Side-chain changes in a minibinder for a BetI-type repressor domain

The target is a BetI-type transcriptional repressor C-terminal domain-containing protein from Aeromicrobium: MTDTAWDRLLDLLDHFAANPELPLSPDVERTFAALCTQAIEDGSVDRELHVDDTARWLTGLVVAHRAVRDTHPDVPADADLGVLRVVVTRWLHPARPR

The starting binder has 69 residues: SEAERIKRESQRFIEKAIAHLRDLAEAGASREFLEKAIEFYRREGEKRYGGDEDAKRRLRDFEREVLGD

Computed backbone of the complex, before any changes:
Amino acid sequence: MTDTAWDRLLDLLDHFAANPELPLSPDVERTFAALCTQAIEDGSVDRELHVDDTARWLTGLVVAHRAVRDTHPDVPADADLGVLRVVVTRWLHPARPR
Amino acid sequence: SEAERIKRESQRFIEKAIAHLRDLAEAGASREFLEKAIEFYRREGEKRYGGDEDAKRRLRDFEREVLGD
Repeated sequence: MTDTAWDRLLDLLDHFAANPELPLSPDVERTFAALCTQAIEDGSVDRELHVDDTARWLTGLVVAHRAVRDTHPDVPADADLGVLRVVVTRWLHPARPR
Repeated sequence: SEAERIKRESQRFIEKAIAHLRDLAEAGASREFLEKAIEFYRREGEKRYGGDEDAKRRLRDFEREVLGD
């Protein structure tokens, strides 16, 4: 396994966002939490974020993305996934040390 | 060649699928959820890349490893 926890977190997010046949369950939310914890440990995610809140909202963003796709199926899927990645990256970006 | 390219893409797909399944399993995903996810990856791999017997075997081996008999 050569991918970082951050890479795996984003890949999982993209994957569940792009594939609505995959069910969302507490199992997915727990996986987001585990990957978020690992990414905080290696410094790629803001350590001041609450892991459980972050995982819950990541799951919510997948739901929101799927809803956007349902109402705008003619927009290229890659474009919408790109927007989702930007939102998550800017939200989770580590705060600069002060 | 095209056949070699398809084989590489199929293997990369399965490697990513197994990585996702392992993260789910390590986080405590239920047997029912893992079974559904594995079936999704099996179907999607066949749809995108055809009958790659190596990829099918790797997924079956992973399924046995994680879910047991």

The site spans two helical stretches of the target and the loop between them. The binder's first helix faces target R8, D11, L12, H15, V28 and T31, and its loop meets target D27. Its second helix lies along target H15, F16, D27, V28 and the loop from N19 to S25.

All structures and binding outcomes here are computed, and none is measured. Each round compares a variant with the baseline, the best design so far.

In round 1, does the variant with F to H at position 33 bind more tightly than the baseline? Prediction: No, far less tightly. Binder F33, in the second helix, rests against target F16, P23, S25, D27 and V28. Histidine is smaller and more polar, probably a poor match for this largely nonpolar patch. The baseline stands.

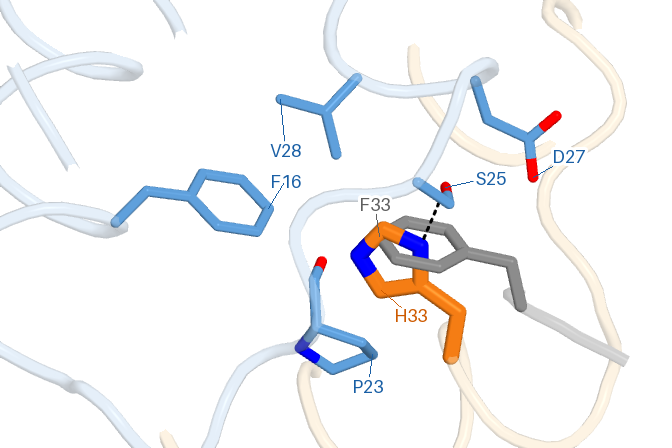
F to H at position 33, with the old side chain gray, the new one orange, and target F16, P23, S25, D27 and V28 blue. Throughout, dashed lines are the polar contacts of just the one model drawn; the discussion ignores those that don't recur across predictions.

In round 2, what does L to P at position 24 do to binding? Prediction: Binding becomes much weaker. Binder L24 touches target V28 and T31, whereas the variant cannot be placed reliably. Proline lacks a backbone amide hydrogen and may disrupt the first helix. Leucine stays.

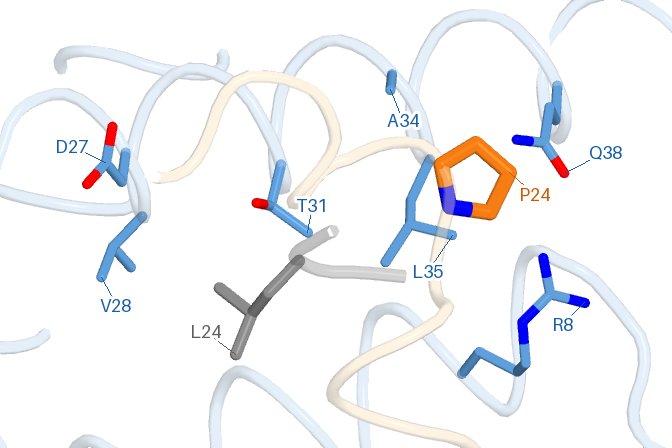
L to P at position 24, overlaid on the baseline pose near target V28 and T31.

Would S to R at position 30 improve our binder in round 3? Prediction: No, a setback. From the binder's loop, S30 hydrogen bonds to target D27 through both backbone and side chain. Arginine offers a complementary charge, but its length probably cannot reproduce that close geometry. We keep serine.

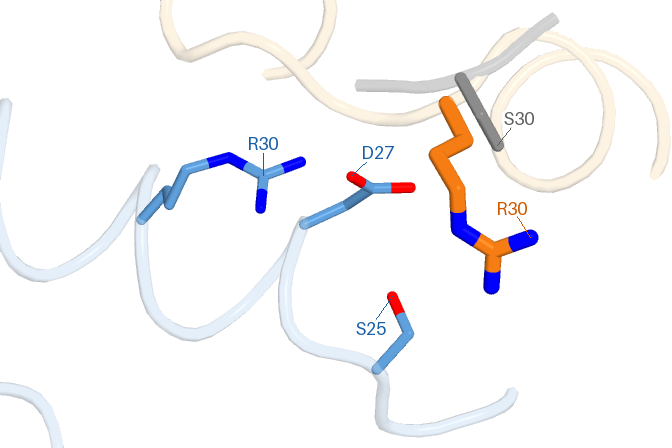
S to R at position 30, overlaid on the baseline pose near target S25, D27 and R30.

With D to Y at position 23 in round 4, would the binder hold on more firmly? Prediction: No, less firmly. Binder D23, in the first helix, forms a salt bridge with target R8. Neutral tyrosine cannot replace that charge pairing, which likely explains the loss. Aspartate remains.

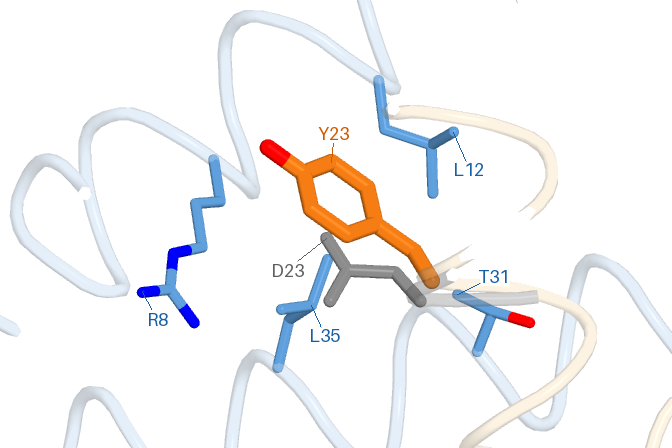
D to Y at position 23, with target R8, L12, T31 and L35.

In round 5, does A to Q at position 19 give tighter binding? Prediction: Yes, tighter. Binder A19 makes no lasting contact, while glutamine reaches from the first helix to target M1 and R8. Its extra length seems to extend the interface, and Q19 joins the baseline.

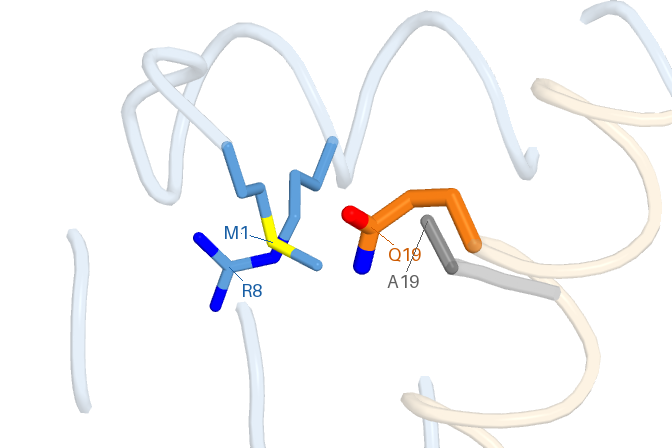
A to Q at position 19, with target M1 and R8.

What consequence does F to I at position 40 have in round 6? Prediction: Binding becomes much weaker. Binder F40, in the second helix, lies against target loop residues N19, E21 and L22. Isoleucine is also hydrophobic, but its short, branched shape probably cannot cover the same surface as a flat ring. Phenylalanine stays.

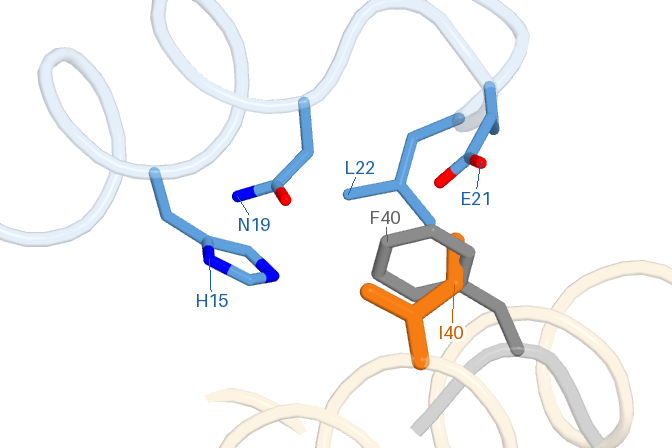
F to I at position 40, with target H15, N19, E21 and L22.

In round 7, would A to K at position 29 together with F to M at position 33 improve on the baseline? Prediction: No, a large setback. Binder A29, in the loop, touches target D27, and binder F33 covers the neighbouring patch. The variant has no dependable modelled pose. Losing the ring may matter, but we cannot separate the two changes, and neither is kept.

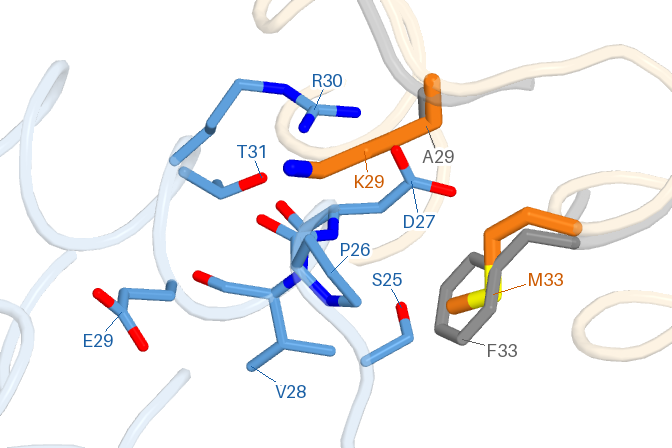
A to K at position 29 and F to M at position 33, overlaid on the baseline pose near target S25 through T31.

Given F to Y at position 40 in round 8, would the binder grip more firmly? Prediction: No, less firmly. Tyrosine still touches target N19 and L22 and adds a hydrogen bond to N19, but loses contact with E21. The new bond apparently does not repay the cost of accommodating a hydroxyl. The binder retains F40.

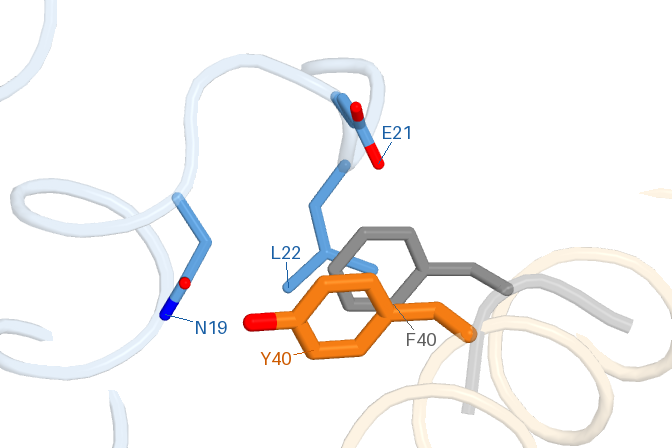
F to Y at position 40, with target N19, E21 and L22.

In round 9, does the variant with L to F at position 24 bind more tightly? Prediction: Yes, more tightly. Phenylalanine keeps the contact with target T31 and trades V28 for L12 and F16. Reaching those hydrophobic residues seems to outweigh binder F33 losing touch with target F16 and S25. We carry F24 forward.

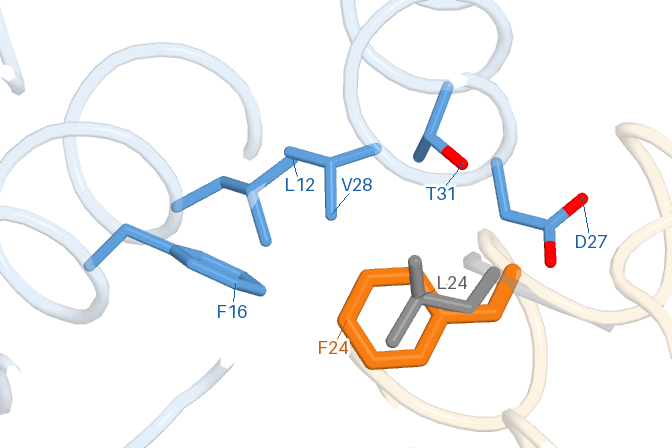
L to F at position 24, with target L12, F16, V28 and T31.

How does F to Q at position 24 affect binding in round 10? Prediction: Binding becomes much weaker. A polar amide replaces the ring that sits against target L12, F16 and T31. Glutamine probably finds too few hydrogen-bond partners there to make up for shedding water. The baseline keeps F24.

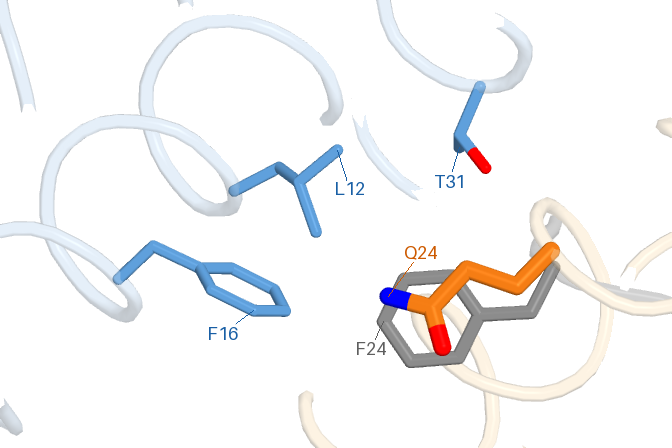
F to Q at position 24, with target L12, F16 and T31.

Would K to M at position 36 give us a better binder in round 11? Prediction: Yes, an improvement. Binder K36, in the second helix, has no persistent partner on the target. Methionine settles against target L22 and P23, and its flexible, uncharged chain plausibly suits these nonpolar loop residues. M36 enters the baseline.

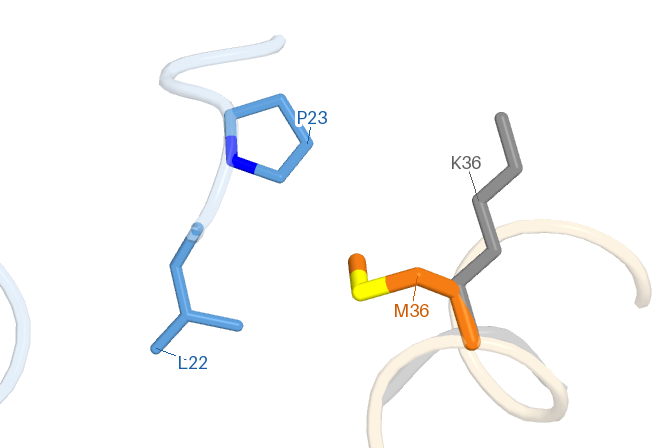
K to M at position 36, with target L22 and P23.

If round 12 applies F to Q at position 24 to this new baseline, does the binder hold on more firmly? Prediction: No, far less firmly. Again the ring facing target L12, F16 and T31 is gone, and no reliable pose emerges. Binder M36 evidently cannot compensate, so the change is dropped.

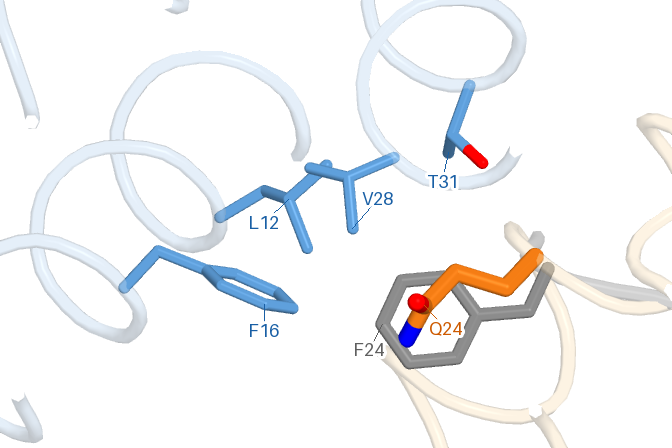
F to Q at position 24, with target L12, F16, V28 and T31.

In round 13, does A to Y at position 27 tighten binding? Prediction: No, it loosens it. Binder A27, in the first helix, touches target T31. Tyrosine keeps that contact, reaches target A34 and hydrogen bonds to Q38, while binder R48 gains a hydrogen bond to target N19. These added contacts do not explain the result. Alanine stays.

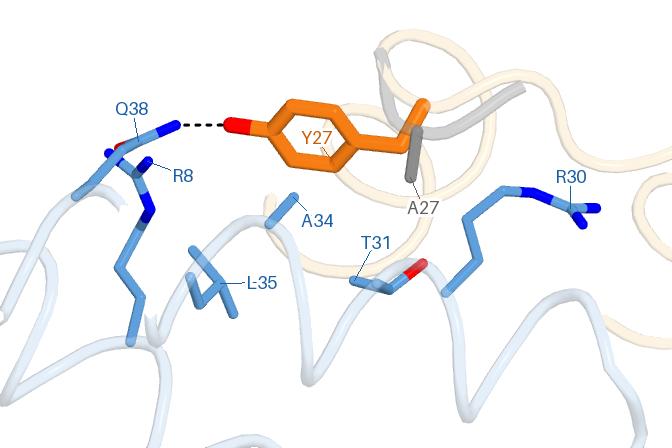
A to Y at position 27, with target T31, A34 and Q38.

What follows from A to L at position 27 in round 14? Prediction: Binding becomes much weaker. Alanine fits beside target T31, but the leucine variant's placement is uncertain. Crowding is possible, although size alone cannot be the reason, since the larger tyrosine does less harm. The binder keeps A27.

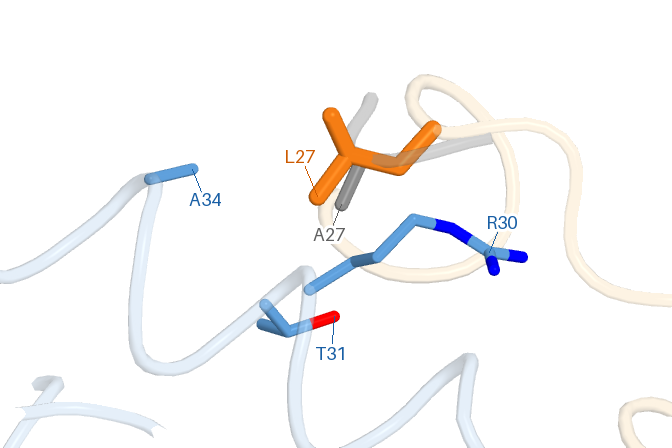
A to L at position 27, with target R30, T31 and A34.

In round 15, would H to R at position 20 together with F to L at position 24 improve our binder? Prediction: Yes, an improvement. Binder H20, in the first helix, lies against target D11, L12 and H15. Arginine still touches L12 and H15, and forms a salt bridge with D11 and a hydrogen bond to H15. Binder L24 touches only target T31, while binder F33 regains target F16 and S25. This round alone cannot apportion the credit, and both changes go forward.

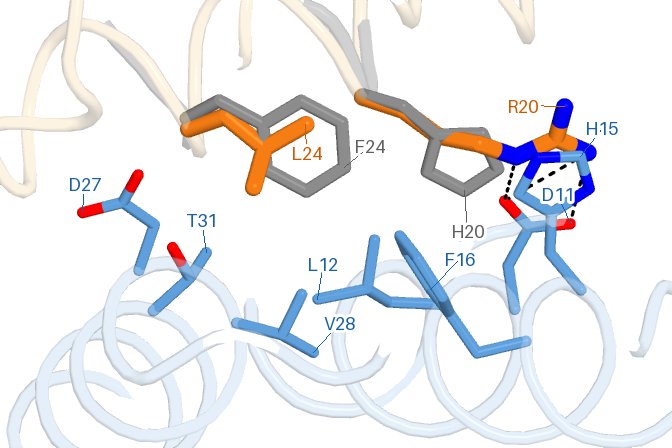
H to R at position 20 and F to L at position 24, with target D11, L12, H15, F16 and T31.

With L to N at position 24 in round 16, would the binder hold the target more firmly? Prediction: No, less firmly. Asparagine replaces packing against target T31 with a hydrogen bond, and binder F33 loses target S25. As with glutamine, a polar amide seems a poor substitute for nonpolar surface here. Leucine remains.

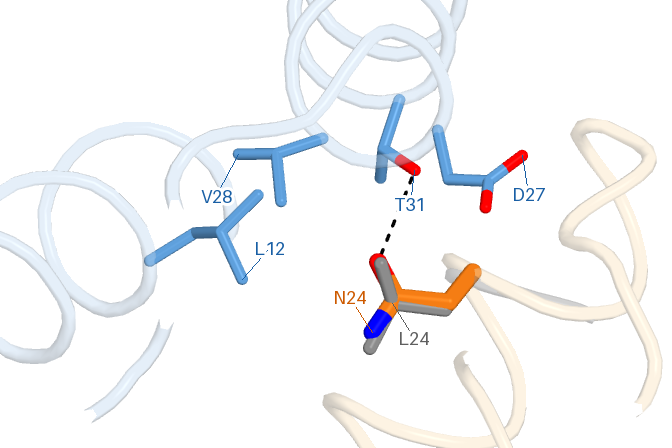
L to N at position 24, with target L12, D27, V28 and T31.

In round 17, does the variant with R to M at position 20 bind more tightly? Prediction: No, far less tightly. Methionine touches target L12, H15 and F16 but gives up the salt bridge to D11 and the hydrogen bond to H15. Elsewhere, binder S30 loses a hydrogen bond to target D27, and binder M36 loses target L22. These losses appear to outweigh any relief as binder E44 parts from the like-charged target E21. Arginine stays.

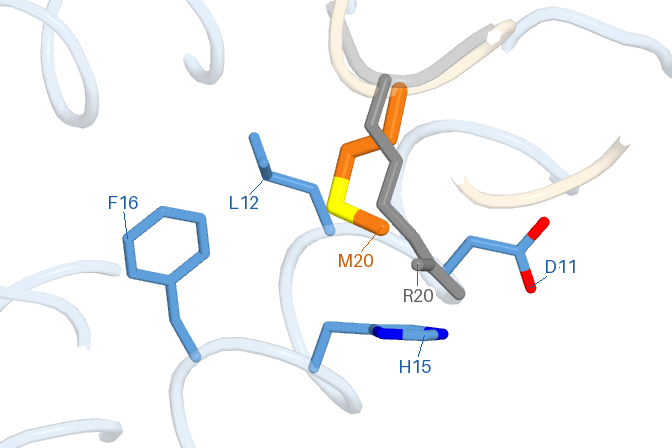
R to M at position 20, with target D11, L12, H15 and F16.

What does L to F at position 24 do to binding in round 18? Prediction: Binding is about unchanged. The ring again reaches target L12 and F16 while binder F33 loses target F16 and S25, and this time the trade appears even. Since either residue now serves, the gain in round 15 most likely comes from binder R20. The baseline keeps L24.

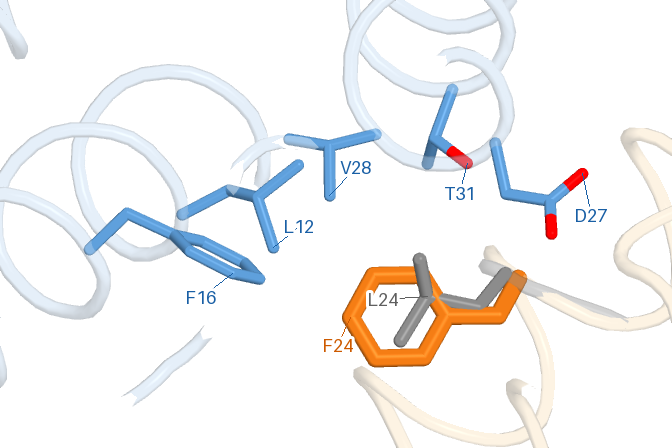
L to F at position 24, with target L12, F16, D27, V28 and T31.

The best design overall carries A to Q at position 19, H to R at position 20 and K to M at position 36. It has a confidently modelled interface and is predicted to bind far better than the start.

Its sequence is: SEAERIKRESQRFIEKAIQRLRDLAEAGASREFLEMAIEFYRREGEKRYGGDEDAKRRLRDFEREVLGD

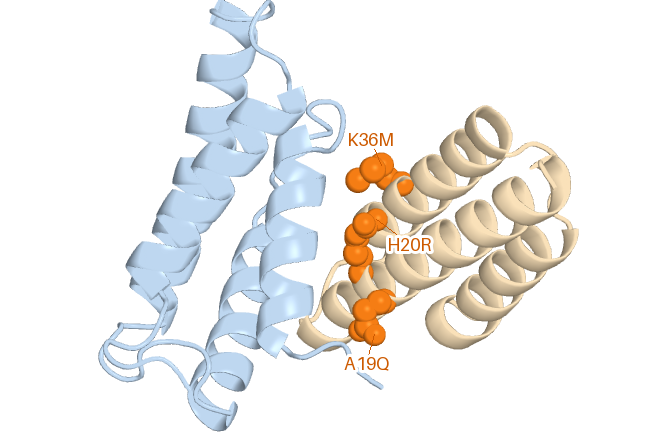
The whole final complex, with the target pale blue, the binder pale orange and side chains that differ from the start as orange spheres.

So what does this target want from a binder? On the binder's first helix, the predictions favor complementary charges: arginine at 20 for target D11, with a hydrogen bond to H15, and aspartate at 23 for target R8, which glutamine at 19 also touches. Beside target T31, they favor alanine at 27 and a hydrophobic residue at 24, where leucine and phenylalanine do about equally well in the final setting.

In the binder's loop, they favor serine at 30 for target D27. On the second helix, they favor phenylalanine at 33 over target F16 and V28, methionine at 36 against target L22 and P23, and phenylalanine at 40 along the same target loop.

They argue against proline or polar amides at 24, leucine or tyrosine at 27, replacing the phenylalanines at 33 and 40, and giving up the polar pairings at 20, 23 and 30. An added hydrogen bond is no guarantee either, since variants that gain one at 24, 27 or 40 are still predicted to bind less well.